User: The target is an archaeal helix-turn-helix type 11 domain-containing protein.

Target sequence: MGFENLSKLERQLYEYIKRNDFVTTPWSTARAAQHLGVSREEVYKALAKLTKEIRDNIWIFYHDGALRVVAE

Starting nanobody, numbered sequentially along the chain: EVQLVESGGGLVQPGGSLTLSCAASGFTVSSYAMAWYRQAPGKKRELVAYIDSGGSTYYMDSVKGRFTISRDNAKNSVYLQMNSLRAEDTAVYYCAKIDITFSSGDIDATVYWGQGTLVTVSS

This is the structural model for those sequences.
């Protein structure tokens, strides 16, 4: 497990999350899909993979009616 | 049936410490993300600390270095150790089970709340 097990898309998604403040701005799978040029399904599958492979570097939590995502 | 019962709240002086407990039933705490939230009068309920199913923790900046979330899988319980308490920590503290699902091209959350335990930090 770890960063070495991530696909190119999964690494791109991690960097997208890391460069943005999705604690203050609610998470949007659709916006991430648009940014990365992939389908919404590809995004949420990549995100699920990230939470398993690099769980000490990414968190998804609920706040104020919406999901928030943090990458460190 | 999911049940979360918080305990350990009370009145404490600034700089003091308090340990909150959350006894869970109806599910296994190690299989889910668990969190502590708090709600001060007139404010929105906010995240305090989070522990995922793998044991990875996350803290909001306002409590980082002062609060520690932990769990005891044998007792099916989650704890919040609160140190160096301040007046702004006064709130009702809620234990939460967070069930994040990935379906139909999106992510969603179902949050199960306890009834809360009051922490008052006052001179």
């Amino acid at each position: 497990m770890g960063f070495e097990n991530l696909s190119k898309l999964e690494r791109q998604l991690y960097e997208y999350i890391k460069r943005n403040d999705f604690v203050t701005t609610p998470w949007s799978t659709a916006r991430a899909a648009q940014h990365l040029g992939v389908s919404r399904e590809e995004v949420y599958k990549a995100l699920a993979k990230l939470t398993k492979e690099i769980r000490d570097n990414i968190w998804i939590f609920y706040h104020d009616g919406a999901l928030r995502v943090v990458a460190e | 049936e999911v049940q979360l019962v918080e305990s350990g709240g009370g009145l404490v002086q600034p700089g003091g410490s308090l340990t909150l407990s959350c006894a869970a039933s109806g599910f296994t705490v190690s299989s889910y993300a668990m969190a502590w939230y708090r709600q001060a009068p007139g404010k929105k309920r906010e995240l305090v600390a989070y522990i995922d199913s793998g044991g990875s923790t996350y803290y909001m900046d306002s409590v980082k270095g002062r609060f520690t979330i932990s769990r005891d899988n044998a007792k099916n319980s989650v704890y919040l150790q609160m140190n160096s308490l301040r007046a702004e920590d006064t709130a009702v503290y809620y234990c939460a089970k967070i069930d994040i699902t990935f379906s139909s091209g999106d992510i969603d959350a179902t949050v199960y709340w306890g009834q809360g335990t009051l922490v008052t930090v006052s001179s």

All structures and outcomes here are computed predictions, untested by experiment.

The first candidate mutates the nanobody with A33S, I100V, S103D and D106S. In CDR3, I100 packs against target I60, S103 grazes target Y44, and D106 has a hydrogen bond to target T29 and a salt bridge to R40. A33 in CDR1 has no steady contact. What happens?

Reply: The set is predicted to weaken binding. No reliable pose emerges, so the new contacts are unknown. Losing the charge on D106 is a plausible cause, though any of the four mutations could contribute.

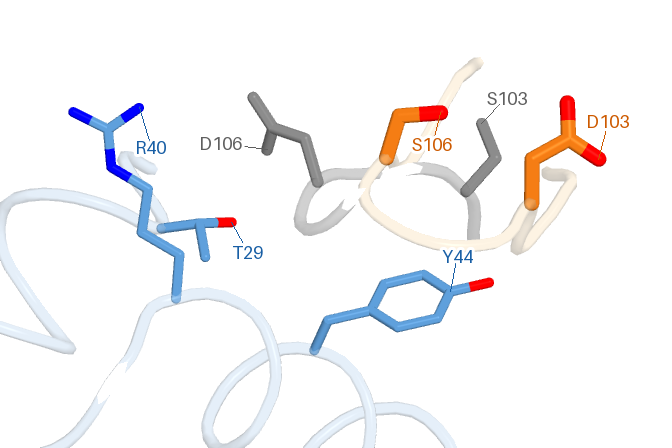
D106S and S103D near target T29, R40 and Y44, with old side chains gray, new ones orange and target residues blue. Throughout, dashed lines are the polar contacts of just the one model drawn; only those that persist from model to model count as bonds in the text.

User: What about D106S with D52S, A109S and T110R? D52 in CDR2 brushes target R55, A109 rests on target L67, and T110 has no stable partner.

Reply: Affinity is expected to fall, and the nanobody cannot be placed confidently. Removing two acidic groups near target arginines may cost electrostatic attraction.

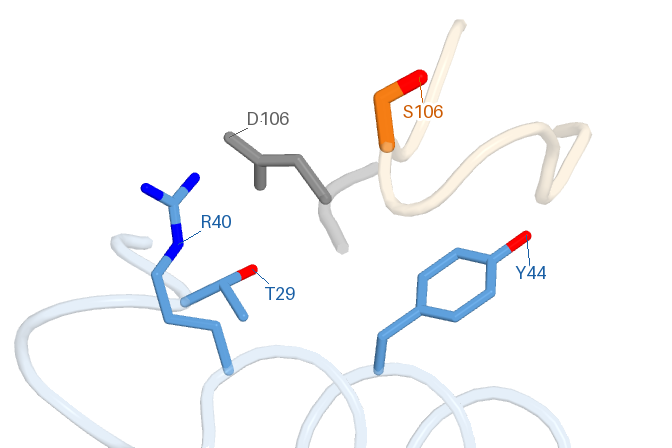
D106S beside target T29, R40 and Y44.

User: And G54Y with S104I? G54 in CDR2 lightly touches target R55, as S104 in CDR3 does target Y44.

Reply: This pair is predicted to weaken binding, with no dependable pose. Both mutations add bulk, which these loops may not accommodate.

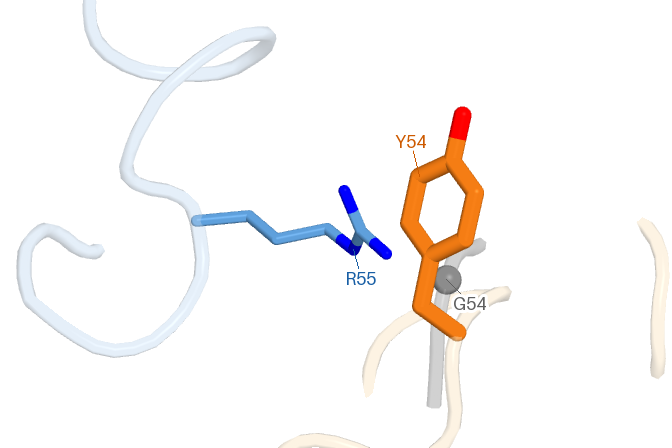
G54Y next to target R55.

User: Next come S56F and D106R. S56 lies against target R55 and D56, hydrogen bonding to the R55 backbone, D56 and W59. D106 pairs with target R40.

Reply: Reduced affinity is expected. The pose is uncertain, but phenylalanine lacks serine's hydrogen-bonding hydroxyl, and arginine would face a like charge in target R40. Either could hurt.

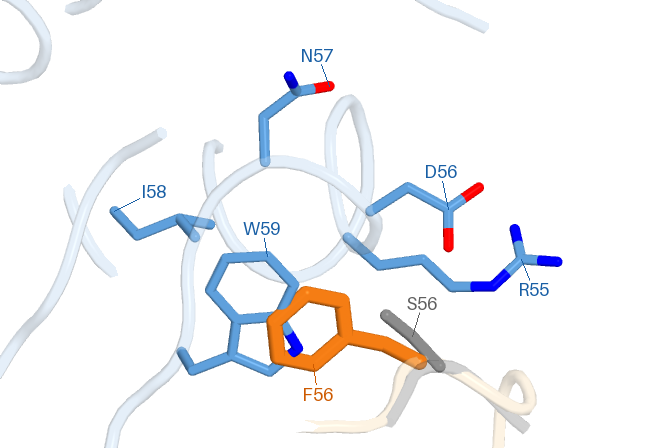
S56F laid onto the baseline pose, among target R55, D56 and W59.

User: How do G54W and T57Y fare? The original CDR2 residues just reach target R55 and W59, respectively.

Reply: They are predicted to weaken binding. Two large rings might crowd this loop, although there is no trustworthy structure to show it.

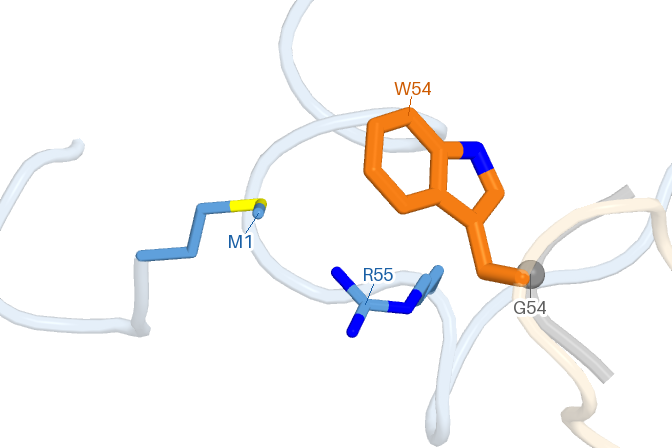
G54W with target M1 and R55.

User: What of G105E and D108W in CDR3? G105 skims target T29, R40, E41 and Y44, while D108 grazes target L67.

Reply: Predicted binding is essentially unchanged, and the starting design remains the baseline. E105 only brushes target R40 and Y44, and W108 hardly meets L67. Neither larger side chain seems to find a useful partner.

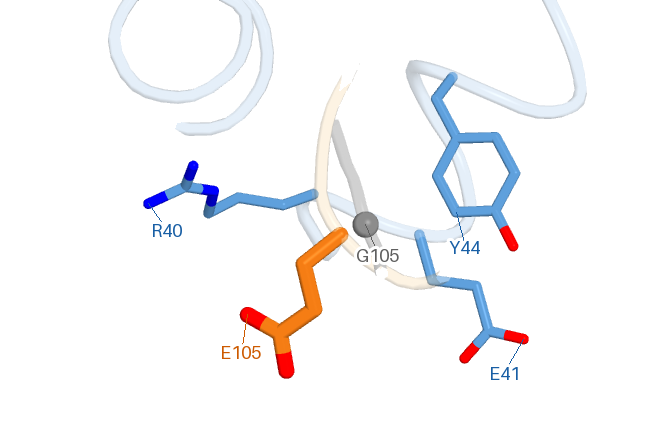
G105E near target R40, E41 and Y44.

User: Suppose D106S comes with V111I. D106 engages target T29 and R40, and V111 sits against target Y62.

Reply: That is expected to reduce affinity, and it leaves the pose unresolved. V111I is conservative, and every candidate replacing D106 has fared worse, which points to the aspartate without isolating it.

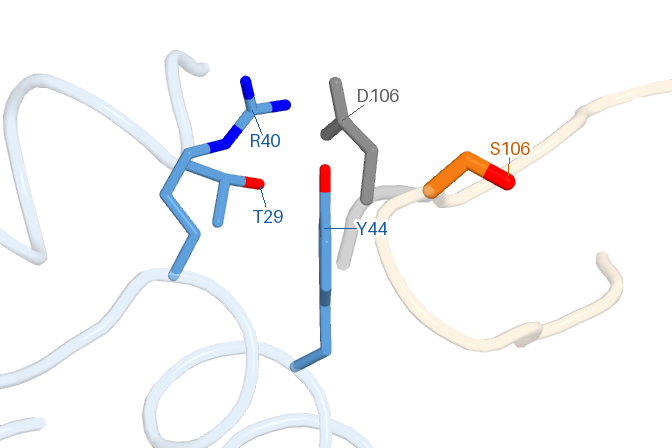
D106S and the neighboring target residues T29, R40 and Y44.

User: How about S53D and A109W? S53 in CDR2 has no steady contact, and A109 in CDR3 packs against target L67.

Reply: Together they are predicted to strengthen binding, and both enter the baseline. D53 forms a salt bridge with target R55, as does the neighboring D52. W109 spreads over target Y62, G65, A66 and L67, although nanobody I107 loses its packing on target W27 and L47. Charge pairing and the larger surface buried by tryptophan could each explain the gain.

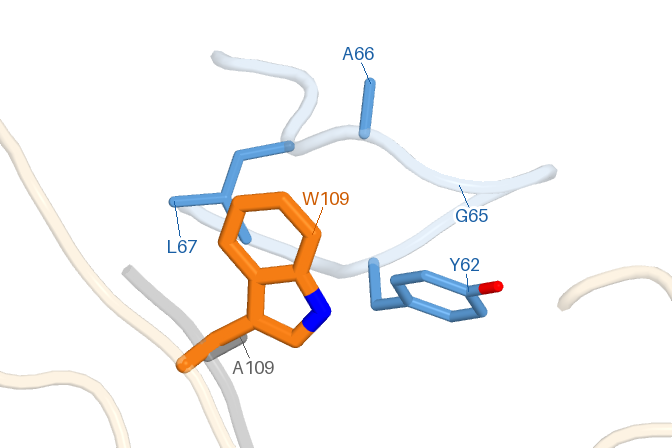
A109W with target Y62, G65, A66 and L67.

User: From that baseline, take D53E, S104G, I107L and W109M. D53 pairs with target R55, S104 has a backbone hydrogen bond to target Y44, I107 leans on target L67, and W109 covers the patch just described.

Reply: A large drop in affinity is expected, with no reliable pose. Flexible methionine probably cannot replace tryptophan's broad, flat face, while glycine may loosen CDR3. The subtler mutations could matter too.

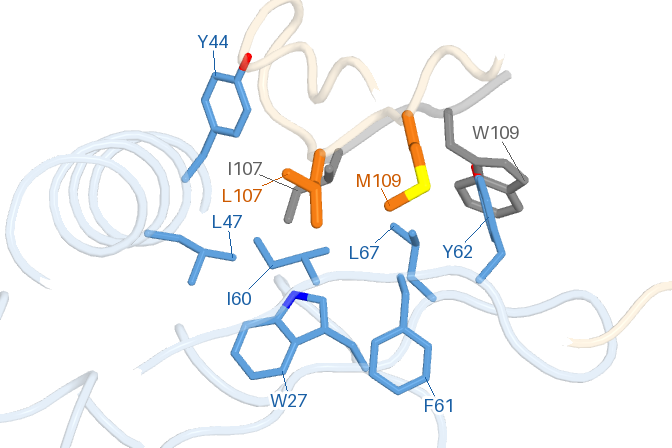
W109M and I107L among target residues including L47, Y62 and L67.

User: What do Y58L and G105S do? Y58 in CDR2 lies on target W59, F61 and V70, and G105 skims target T29, R40 and Y44.

Reply: They are predicted to weaken binding. L58 keeps the same three partners, S105 grazes only target Y44, and nanobody S56 stops packing against target R55. These small shifts do not clearly explain the result.

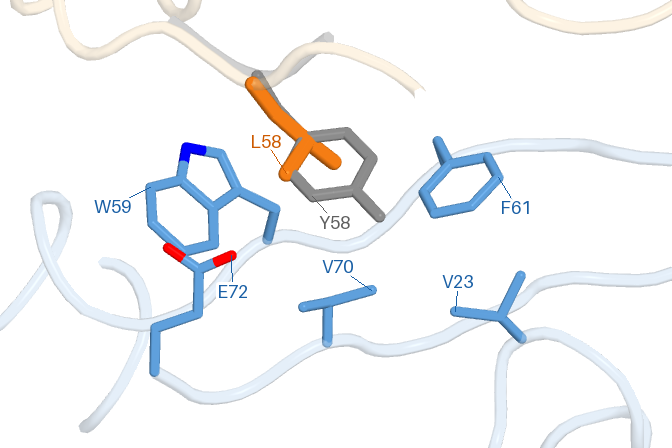
Y58L beside target W59, F61 and V70.

User: And G54L with T57Y? G54 and T57 still make only glancing contact with target R55 and W59.

Reply: Predicted binding is much weaker, and the placement is uncertain. Tyrosine, tryptophan and leucine at position 54 all appear in losing candidates, so the loop may need glycine's small size or backbone freedom. T57Y is also a repeated suspect.

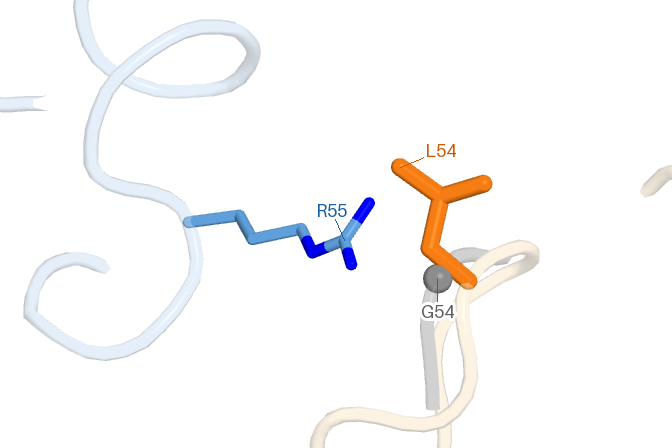
G54L alongside target R55.

User: Now T57I and Y58L. T57 brushes target W59, and Y58 rests on target W59, F61 and V70.

Reply: This pair is expected to enhance affinity and joins the baseline. I57 still hardly touches target W59, while L58 packs on W59 and F61 without V70. Since Y58L loses ground when paired with G105S, its companion matters. Isoleucine may favor the local strand shape, but the contacts do not account for the gain.

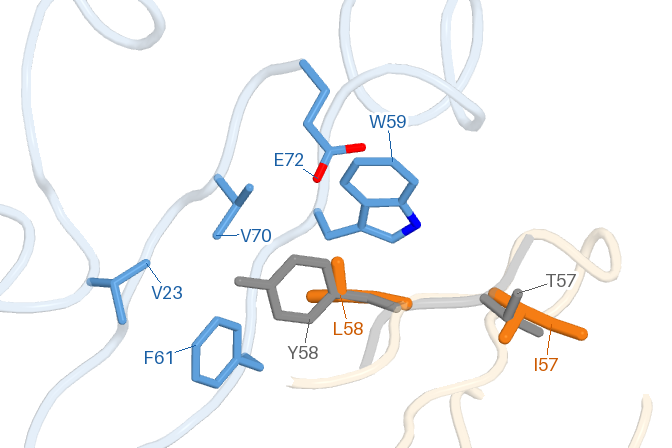
Y58L and T57I near target W59, F61 and V70.

User: Consider G54K, F102S, G105Y and W109M. F102 packs against target Y44, L47, A48 and I60, and W109 against target Y62 and G65 through L67. G54 grazes target R55, and G105 target R40 and Y44.

Reply: These are predicted to weaken binding sharply. No convincing pose remains. Stripping two aromatic side chains from CDR3 likely sacrifices much of its hydrophobic packing, and K54 would put positive charge near target R55.

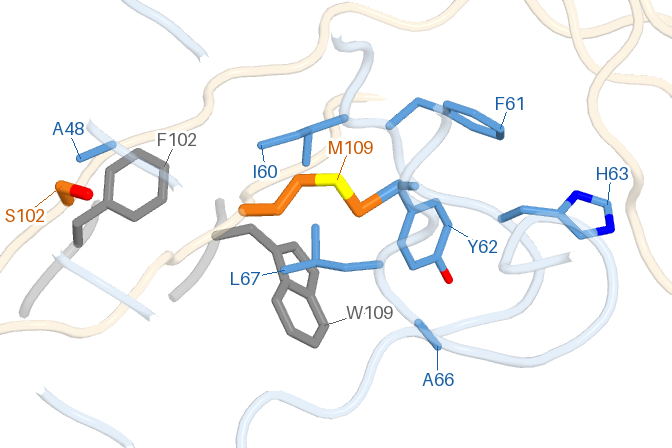
W109M and F102S with target residues including A48, I60, Y62 and L67.

User: What about A33G, S103V, S104P and T110E? Both serines have backbone hydrogen bonds to target Y44, whereas A33 and T110 lack steady contacts.

Reply: Enhanced affinity is expected, so all four carry forward. P104 packs on target Y44, V103 brushes it, and G33 and E110 still have no stable partner. Nanobody I107 trades target Y44 for L47, while nanobody Y50 loses its hydrogen bond to the target I60 backbone and its packing on F61. Proline may stiffen CDR3 while laying its ring against the tyrosine, but no single mutation can take the credit.

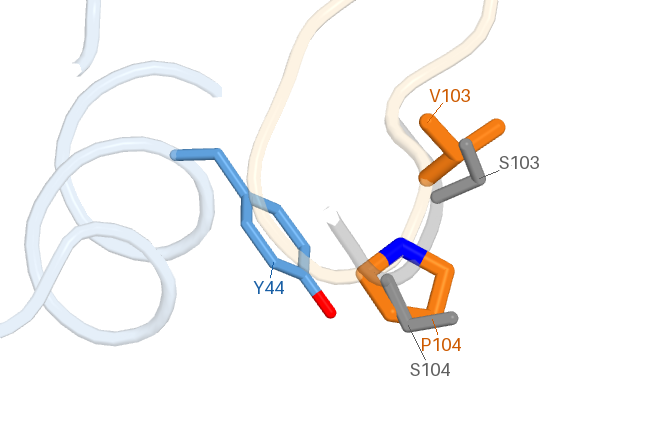
S104P and S103V beside target Y44.

User: Another candidate has Y50F, L58H, I100L and P104G. Y50 lies against target W59, L58 against target W59 and F61, and P104 against target Y44. I100 just reaches target I60.

Reply: It is expected to reduce affinity greatly, and its contacts cannot be assigned with confidence. The more polar histidine may suit the aromatic patch poorly, and glycine would give up proline's packing and rigidity.

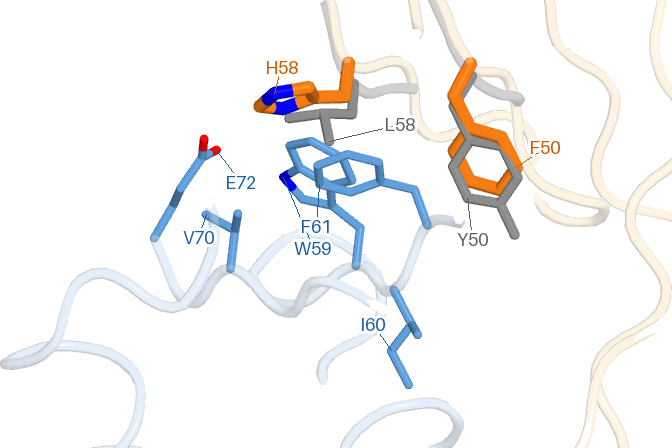
L58H and Y50F near target W59, I60 and F61.

User: And I100F with G105Y? I100 grazes target I60, and G105 skims target T29, R40, E41 and Y44.

Reply: The prediction is for far weaker binding. F100 packs on target I60, F61 and L67, Y105 packs on target R40 and E41, and nanobody K64 gains a salt bridge to target E72. However, P104 no longer packs on target Y44. The added rings may displace CDR3, so more contact need not mean a better fit.

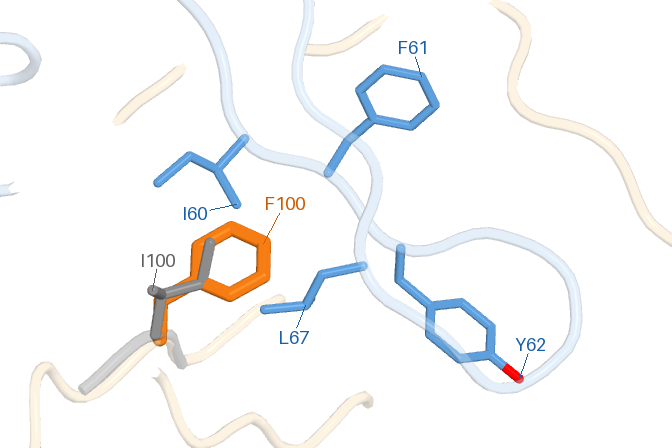
I100F among target I60, F61, Y62 and L67.

User: Which design comes out best, and what does this target want?

Reply: The best carries A33G, S53D, T57I, Y58L, S103V, S104P, A109W and T110E. It is predicted to bind much more strongly than the start, with moderate confidence in the modelled interface.

Final sequence: EVQLVESGGGLVQPGGSLTLSCAASGFTVSSYGMAWYRQAPGKKRELVAYIDDGGSILYMDSVKGRFTISRDNAKNSVYLQMNSLRAEDTAVYYCAKIDITFVPGDIDWEVYWGQGTLVTVSS

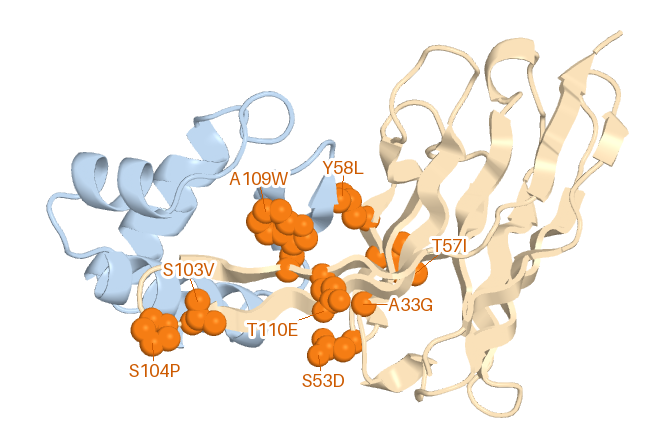
The whole final complex, with the target pale blue, the nanobody pale orange and side chains that differ from the start as orange spheres.

The predictions favor a CDR3 rich in hydrophobic contacts: F102 on target L47, A48 and I60, P104 on target Y44, I107 on target L47 and L67, and a broad aromatic W109 across target Y62 and G65 through L67. Nanobody Y37, V111 and W113 also gather around target Y62, while nanobody L47, Y50 and L58 cover target W59 and F61.

They also favor complementary polar groups: acidic D52 and D53 at target R55, a small hydrogen-bonding S56, and framework K44 opposite target D64. Aspartate appears preferred at 106, although in the final model it keeps only its hydrogen bond to target T29.

The predictions disfavor replacing D106, enlarging G54, placing tyrosine at 57, removing the aromatics at 102 and 109, or adding rings at both 100 and 105. Because every candidate combines mutations, these preferences are inferred from patterns and remain uncertain for any single position.